A nanobody against a DUF7689 domain

The surface covered by this nanobody consists mostly of loops, with aromatic and aliphatic side chains lying among acidic residues, asparagines and a lysine. It belongs to a DUF7689 domain-containing protein from Planctomycetota, and the sequence may represent just one domain.

Target sequence: MEADENFPRLTPENHRVTSPAMIDYNCIAWAAGDTERWWEPGVFWPIVSPPDEYGIGILETAFKSLGFEACNGEESDPGFEKIAIYGNNLFYTHAARQLPTGKWTSKLGKLEDIEHDTPDVVAGGIYGDSKTRVT

Starting nanobody: QLQLQESGPGLVKPSETLSLTCTVSGGSVLISMILSGWIRQPPGKGLEWIGHISSRRRTKYEPSLENRVTISVDTSKNQFSLKLSSVTAADTAVYYCARWDFGLAEFHRGQGTLVTVSS

Here is the predicted structure of the unmutated complex.
Amino acid sequence: MEADENFPRLTPENHRVTSPAMIDYNCIAWAAGDTERWWEPGVFWPIVSPPDEYGIGILETAFKSLGFEACNGEESDPGFEKIAIYGNNLFYTHAARQLPTGKWTSKLGKLEDIEHDTPDVVAGGIYGDSKTRVT
Amino acid sequence: QLQLQESGPGLVKPSETLSLTCTVSGGSVLISMILSGWIRQPPGKGLEWIGHISSRRRTKYEPSLENRVTISVDTSKNQFSLKLSSVTAADTAVYYCARWDFGLAEFHRGQGTLVTVSS
Repeated sequence: MEADENFPRLTPENHRVTSPAMIDYNCIAWAAGDTERWWEPGVFWPIVSPPDEYGIGILETAFKSLGFEACNGEESDPGFEKIAIYGNNLFYTHAARQLPTGKWTSKLGKLEDIEHDTPDVVAGGIYGDSKTRVT
Repeated sequence: QLQLQESGPGLVKPSETLSLTCTVSGGSVLISMILSGWIRQPPGKGLEWIGHISSRRRTKYEPSLENRVTISVDTSKNQFSLKLSSVTAADTAVYYCARWDFGLAEFHRGQGTLVTVSS
């Protein structure tokens, strides 16, 4: 895949496609390891949450309820999974999961699942910047 | 394929109501996990969020504008709209309609329309 205004830092060299385009799950479900449903605040979500609320805190709290804690850094820690949460001043936009290799995996909306070198690879466009990490 | 198109007057007199409509094509205006809303950019300034409406018709507005803003949906026309009352020169800006899809992680913005508040 090539860089564009949506993914200005995505290059053929810094990612690979790992799964076909699917609509059976969203990027939040993918980051949580679920390929069977959409995760939606107030509908299917790990904690009680109001519907139609998509602030970064809503997503951060969801992953903390699954046993993650705030962390810094991108290095792989054996026995731990890391999540990068993306967003802007108003909303979360995306979540990526760190793999045991130290690389990262993302579901790009209705597009393919990818493996990418760093959280920054999918940043700078429609997802904004990586705001928070949890492990 | 999804497209957003702003329409409405480009010139509004002070103290009157700015009224804009966004027509959605290639998708429905009321879908779960979608927020439909408005942002603006005053001359020489950054983007400002005005507000949005959900598929459950829940609205949320920028607090400084809350008393003057109404965002609504017309499902029969697949449109949503902005009304901003009691405008002043400070409301001169390029206005964009926007659609935030949190299910598909897709975020769309119209081309923008300049609205000038002037006598």

All structures and binding outcomes here are computed, and none has been tested by experiment. Each round makes one or two swaps in the parent sequence, the best design up to that point. CDR1, CDR2 and CDR3 are the nanobody's binding loops.

Round 1. Swapping serine 54 to arginine in CDR2 has a large negative predicted effect. The serine hydrogen-bonds to target Asp52 and rests against it. Arginine offers a complementary charge but may be too long, although the variant cannot be placed reliably enough to tell.

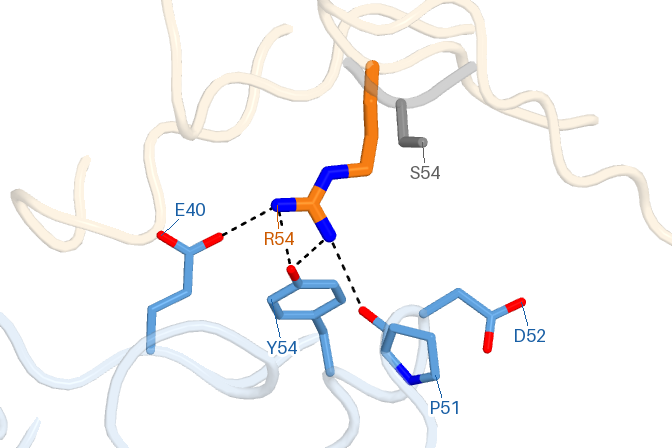
Serine 54 to arginine near target Asp52 and Tyr54, with the old side chain gray, the new one orange and target residues blue. In every panel, a dashed line is a polar contact in that particular model; the discussion ignores those that don't recur across predictions.

Round 2. With tryptophan 100 changed to methionine in CDR3, the design scores far below the parent sequence. The tryptophan lies against target Phe91, while the variant has no dependable binding orientation. A narrow, flexible chain probably cannot replace the broad ring.

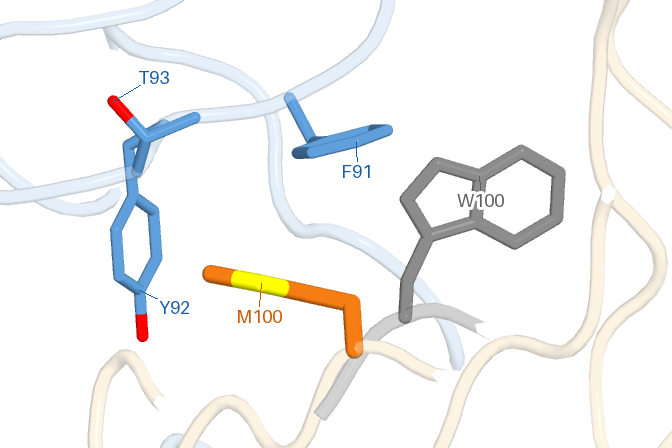
Tryptophan 100 to methionine, with target Phe91, Tyr92 and Thr93.

Round 3. Arginine 56 to lysine in CDR2, with glycine 103 to alanine in CDR3, gives a much poorer predicted binder. The arginine touches target Pro51 and forms a salt bridge with Asp52, and the glycine grazes target Asn26 and Trp38. The variant's placement is uncertain, and either swap could be responsible.

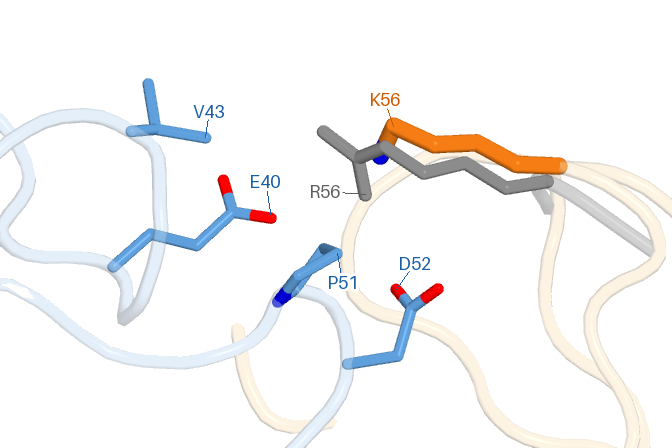
Arginine 56 to lysine, with target Pro51 and Asp52.

Round 4. Serine 32 to asparagine in CDR1 accompanies arginine 56 to asparagine, and the predicted effect is strongly negative. The swaps replace a hydrogen-bond partner of target Glu40 and remove a positive charge beside target Asp52. No trustworthy model of the complex emerges to show which matters more.

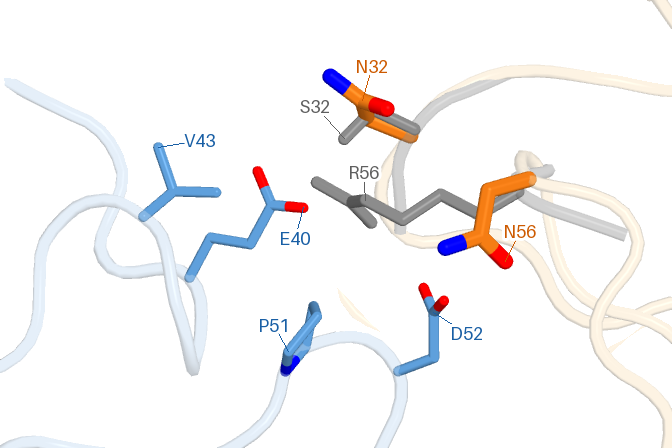
Serine 32 and arginine 56 to asparagine, overlaid on the earlier design's pose near target Glu40 and Asp52.

Round 5. Methionine 33 to glycine and leucine 35 to isoleucine, both in CDR1, give a better predicted binder, which becomes the parent sequence. Glycine gives up methionine's packing against target Trp38 and Glu40, while isoleucine keeps target Tyr54 and Phe91. Binder Ser32 loses its hydrogen bond and Ala105 its packing, but binder Trp49, His52 and Arg56 gain packing against target Phe91, Leu90 and Asp52, respectively. The nanobody may be settling into a closer fit.

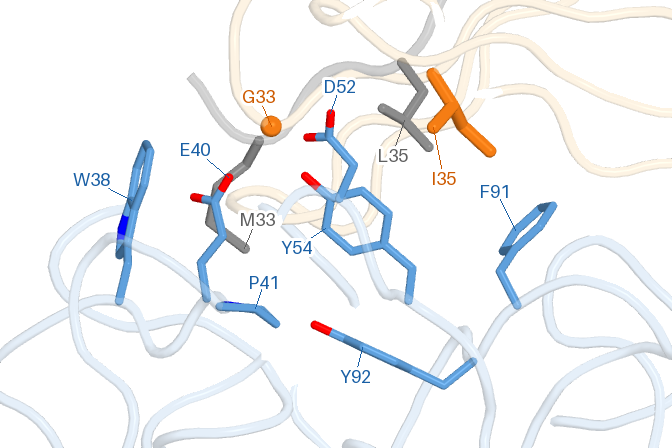
Methionine 33 to glycine and leucine 35 to isoleucine, with target Trp38, Glu40, Tyr54 and Phe91.

Round 6. A variant combining glycine 33 to tyrosine with arginine 56 to serine is predicted to bind more weakly. The tyrosine reaches target Val43, and the serine hydrogen-bonds to target Asp52. These gains apparently fail to offset the losses, which include arginine's packing along target Pro51 and Asp52.

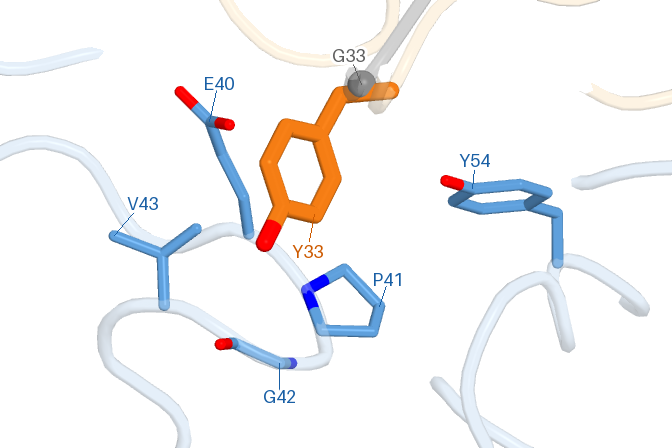
Glycine 33 to tyrosine, with target Glu40 and Val43.

Round 7. Changing phenylalanine 107 to leucine in CDR3 has a positive predicted effect, and the swap is kept. Both side chains rest on target Ile126, so the contacts do not explain the gain.

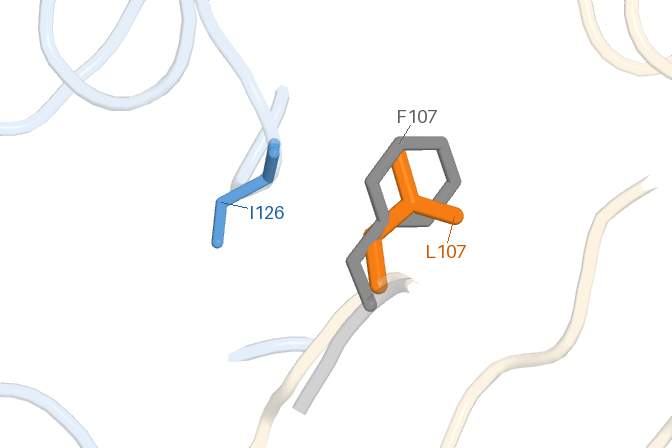
Phenylalanine 107 to leucine beside target Ile126.

Round 8. Phenylalanine 102 to tyrosine with glycine 103 to histidine, both in CDR3, scores below the parent sequence. The tyrosine hydrogen-bonds to the backbone of target Tyr92 but leaves Phe91. Histidine bonds to target Glu40, replacing glycine's backbone bonds to Asn26 and Glu40, and binder Leu104 comes off target Trp38. The new polar contacts seem a poor exchange.

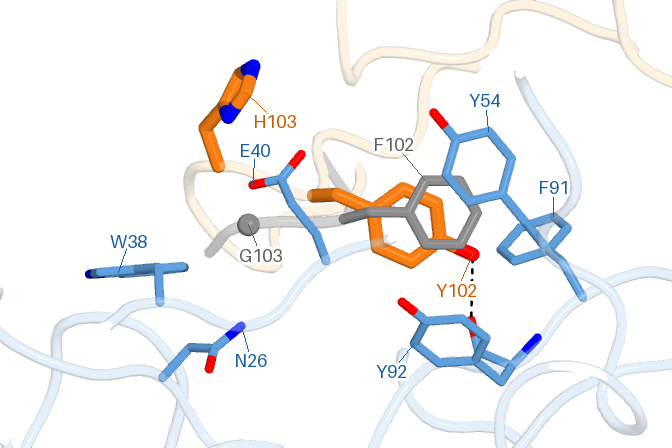
Phenylalanine 102 to tyrosine and glycine 103 to histidine, with target Asn26, Glu40, Phe91 and Tyr92.

Round 9. Glycine 33 to tyrosine and isoleucine 35 to tryptophan make a far poorer predicted binder. The tyrosine only brushes target Glu40. The tryptophan keeps target Tyr54 but trades Phe91 for Asp52, against which binder Ser54 no longer packs. The added bulk may crowd this patch.

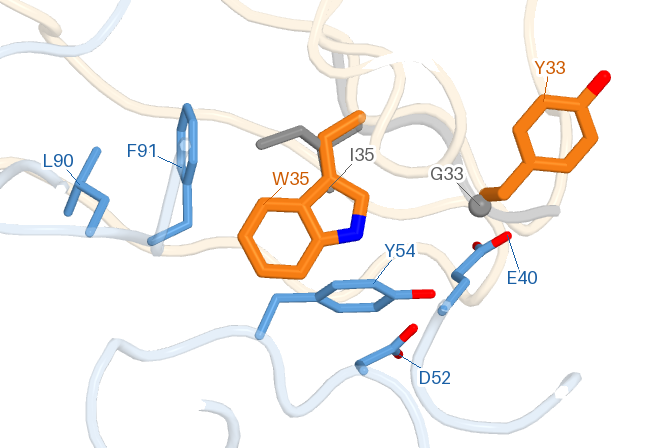
Glycine 33 to tyrosine and isoleucine 35 to tryptophan, with target Glu40, Asp52, Tyr54 and Phe91.

Round 10. Pairing phenylalanine 102 to tyrosine with leucine 107 to asparagine has a strongly negative predicted effect. Tyrosine again gains the bond to target Tyr92 and loses Phe91. Asparagine still meets target Ile126, but a polar amide is probably ill suited to that hydrocarbon side chain.

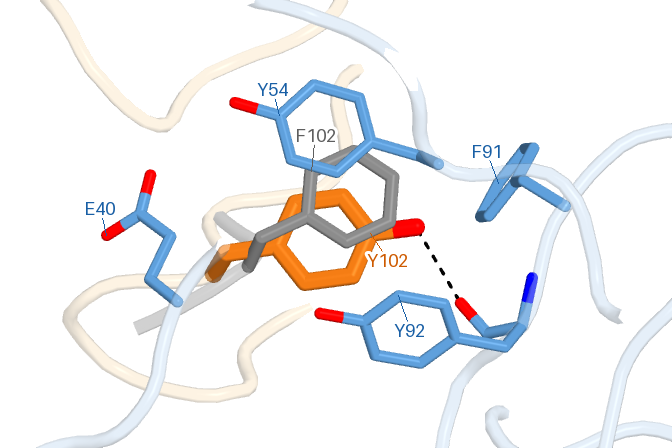
Phenylalanine 102 to tyrosine, with target Tyr54, Phe91 and Tyr92.

Round 11. On its own, phenylalanine 102 to tyrosine scores below the parent sequence. The bond to target Tyr92 appears and the Phe91 contact disappears, while binder Gly103 loses its bond to target Asn26 and binder Leu104 leaves target Trp38. Accommodating one hydroxyl seems to disturb the neighboring loop. The steeper drop in round 10 suggests that Asn107 carries its own cost in the binder.

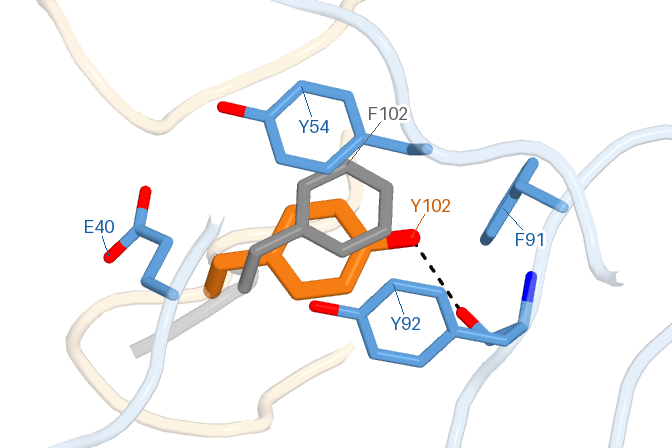
Phenylalanine 102 to tyrosine among target Glu40, Tyr54, Phe91 and Tyr92.

Round 12. With leucine 104 to isoleucine and alanine 105 to valine in CDR3, the nanobody is predicted to bind more tightly, and both swaps carry forward. Where leucine meets target Trp38, isoleucine also reaches Ile23, Gly109 and Lys110. Valine replaces alanine's glancing contacts with packing against target Asn26 and Cys27. Together the branched side chains appear to fill this surface more completely.

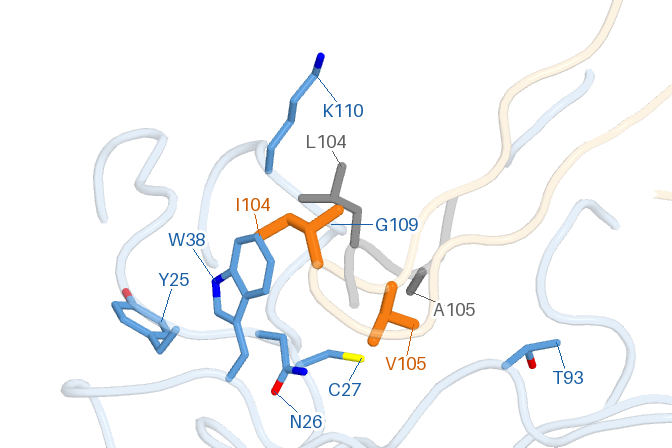
Leucine 104 to isoleucine and alanine 105 to valine, with target Asn26, Cys27, Trp38 and Lys110.

Round 13. Arginine 58 to methionine in CDR2 and glutamate 106 to glutamine in CDR3 leave predicted binding about level, so the parent sequence stays. Either residue at 58 merely skims target Asp52, and either at 106 lies against target Lys110. Neither binder charge appears essential here.

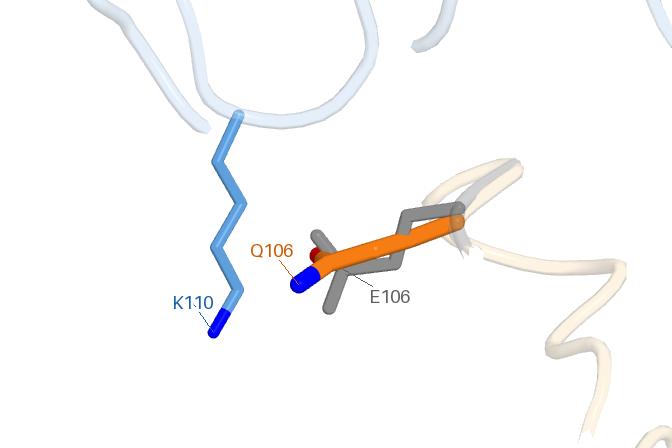
Glutamate 106 to glutamine beside target Lys110.

Round 14. Phenylalanine 102 to tyrosine with glycine 103 to asparagine scores far below the parent sequence. Packing against target Phe91 and the backbone bond to Asn26 both vanish, and the asparagine makes only faint contacts. Binder Ile104 and Val105 also shed packing, which suggests a displaced loop.

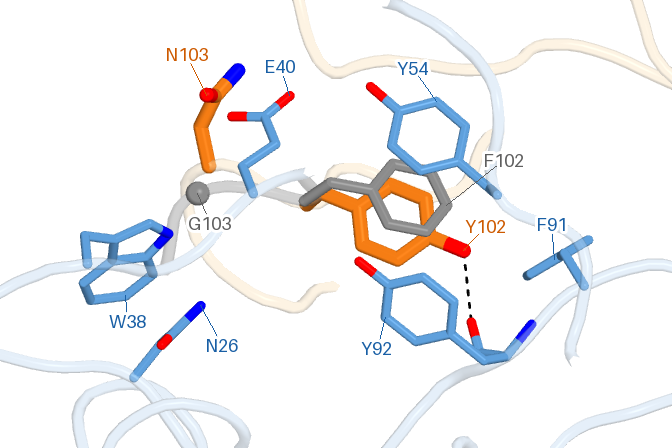
Phenylalanine 102 to tyrosine and glycine 103 to asparagine, with target Asn26, Trp38 and Phe91.

Round 15. Returning isoleucine 104 to leucine has a roughly neutral predicted effect, and isoleucine is retained. Leucine keeps target Ile23, Trp38 and Lys110, missing only Gly109. Since this variant differs from the design kept in round 7 only by valine at 105, the valine probably accounts for most of the gain in round 12.

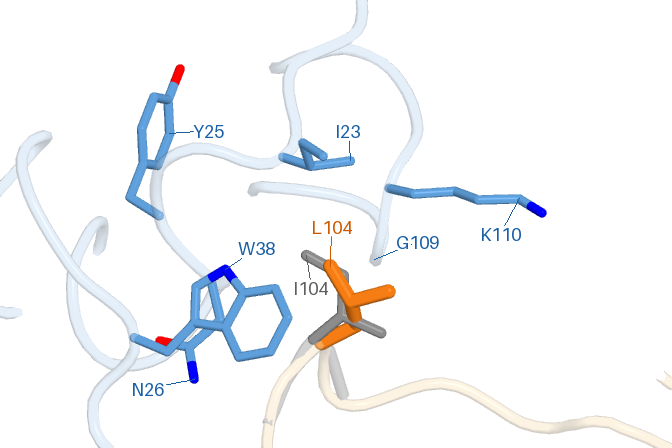
Isoleucine 104 to leucine, with target Ile23, Trp38, Gly109 and Lys110.

Round 16. After serine 54 to tyrosine and glycine 103 to leucine, the design is predicted to bind much more weakly. The new tyrosine bonds to the backbone of target Asp52, while binder Ile35 and Arg56 lose some packing. Leucine reaches target Trp38 but forfeits the bond to Asn26. Both sites may be short of room, though their effects cannot be separated.

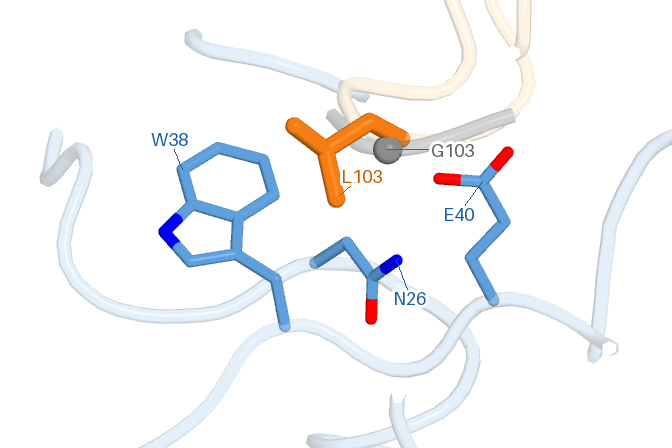
Glycine 103 to leucine, with target Asn26, Trp38 and Glu40.

Round 17. Arginine 56 to tyrosine with phenylalanine 102 to arginine yields a much poorer predicted binder. Tyrosine preserves the packing against target Pro51 and Asp52. The new arginine forms a salt bridge with target Glu40 and a hydrogen bond to Tyr54, but abandons Phe91 and Tyr92. Binder Arg58 gains salt bridges too, while binder Asp101 approaches the like-charged target Glu40. Lost aromatic packing and repulsion plausibly outweigh the ion pairs.

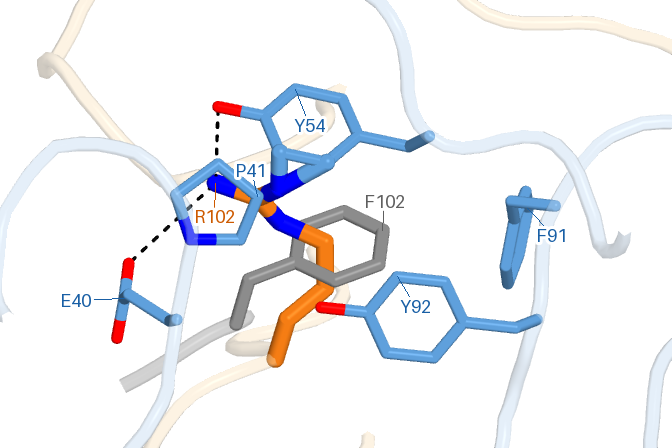
Phenylalanine 102 to arginine, with target Glu40, Tyr54, Phe91 and Tyr92.

Round 18. Tryptophan 100 to lysine with glutamate 106 to glutamine scores far below the parent sequence. Tryptophan spans target Phe91, Thr93, Ile126 and Tyr127, of which lysine keeps only Phe91. Glutamine stays against target Lys110 and is tolerated in round 13, so replacing the tryptophan is the likely cause.

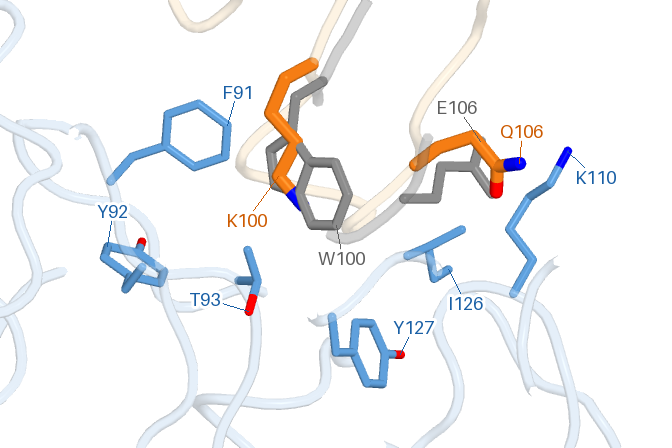
Tryptophan 100 to lysine and glutamate 106 to glutamine, with target Phe91, Lys110, Ile126 and Tyr127.

The best design is that of round 12, which differs from the start at Gly33, Ile35, Ile104, Val105 and Leu107. It scores far above the starting nanobody, and its interface is predicted with confidence.

Final sequence: QLQLQESGPGLVKPSETLSLTCTVSGGSVLISGIISGWIRQPPGKGLEWIGHISSRRRTKYEPSLENRVTISVDTSKNQFSLKLSSVTAADTAVYYCARWDFGIVELHRGQGTLVTVSS

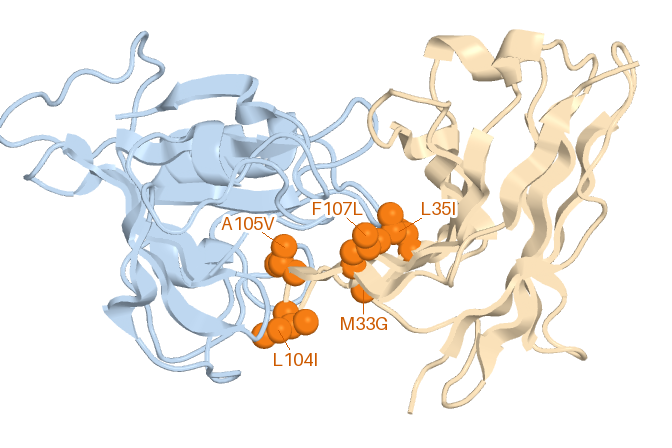
The final complex, with the target pale blue, the binder pale orange and side chains that differ from the start as orange spheres.

The predictions favor a hydrophobic center around target Phe91, built from binder Ile35, Trp49, His52, Trp100 and Phe102. Binder position 100 does best with tryptophan, and 102 with a ring lacking a hydroxyl. Further along CDR3, the preference is for glycine at 103, its backbone bonded to target Asn26, and then aliphatic side chains: isoleucine or leucine at 104 against target Trp38, valine at 105 against target Asn26 and Cys27, and leucine at 107 against target Ile126. At the acidic loop, the favored design sets a small Ser54 and a long Arg56 against target Asp52, and pairs its Lys60 with target Glu53.

The predictions disfavor bulk at binder positions 33, 35, 54 and 103 and a polar residue at 107, though all of these except 54 are judged from paired swaps. On this surface, an added hydrogen bond or salt bridge is not expected to repay the loss of close nonpolar packing.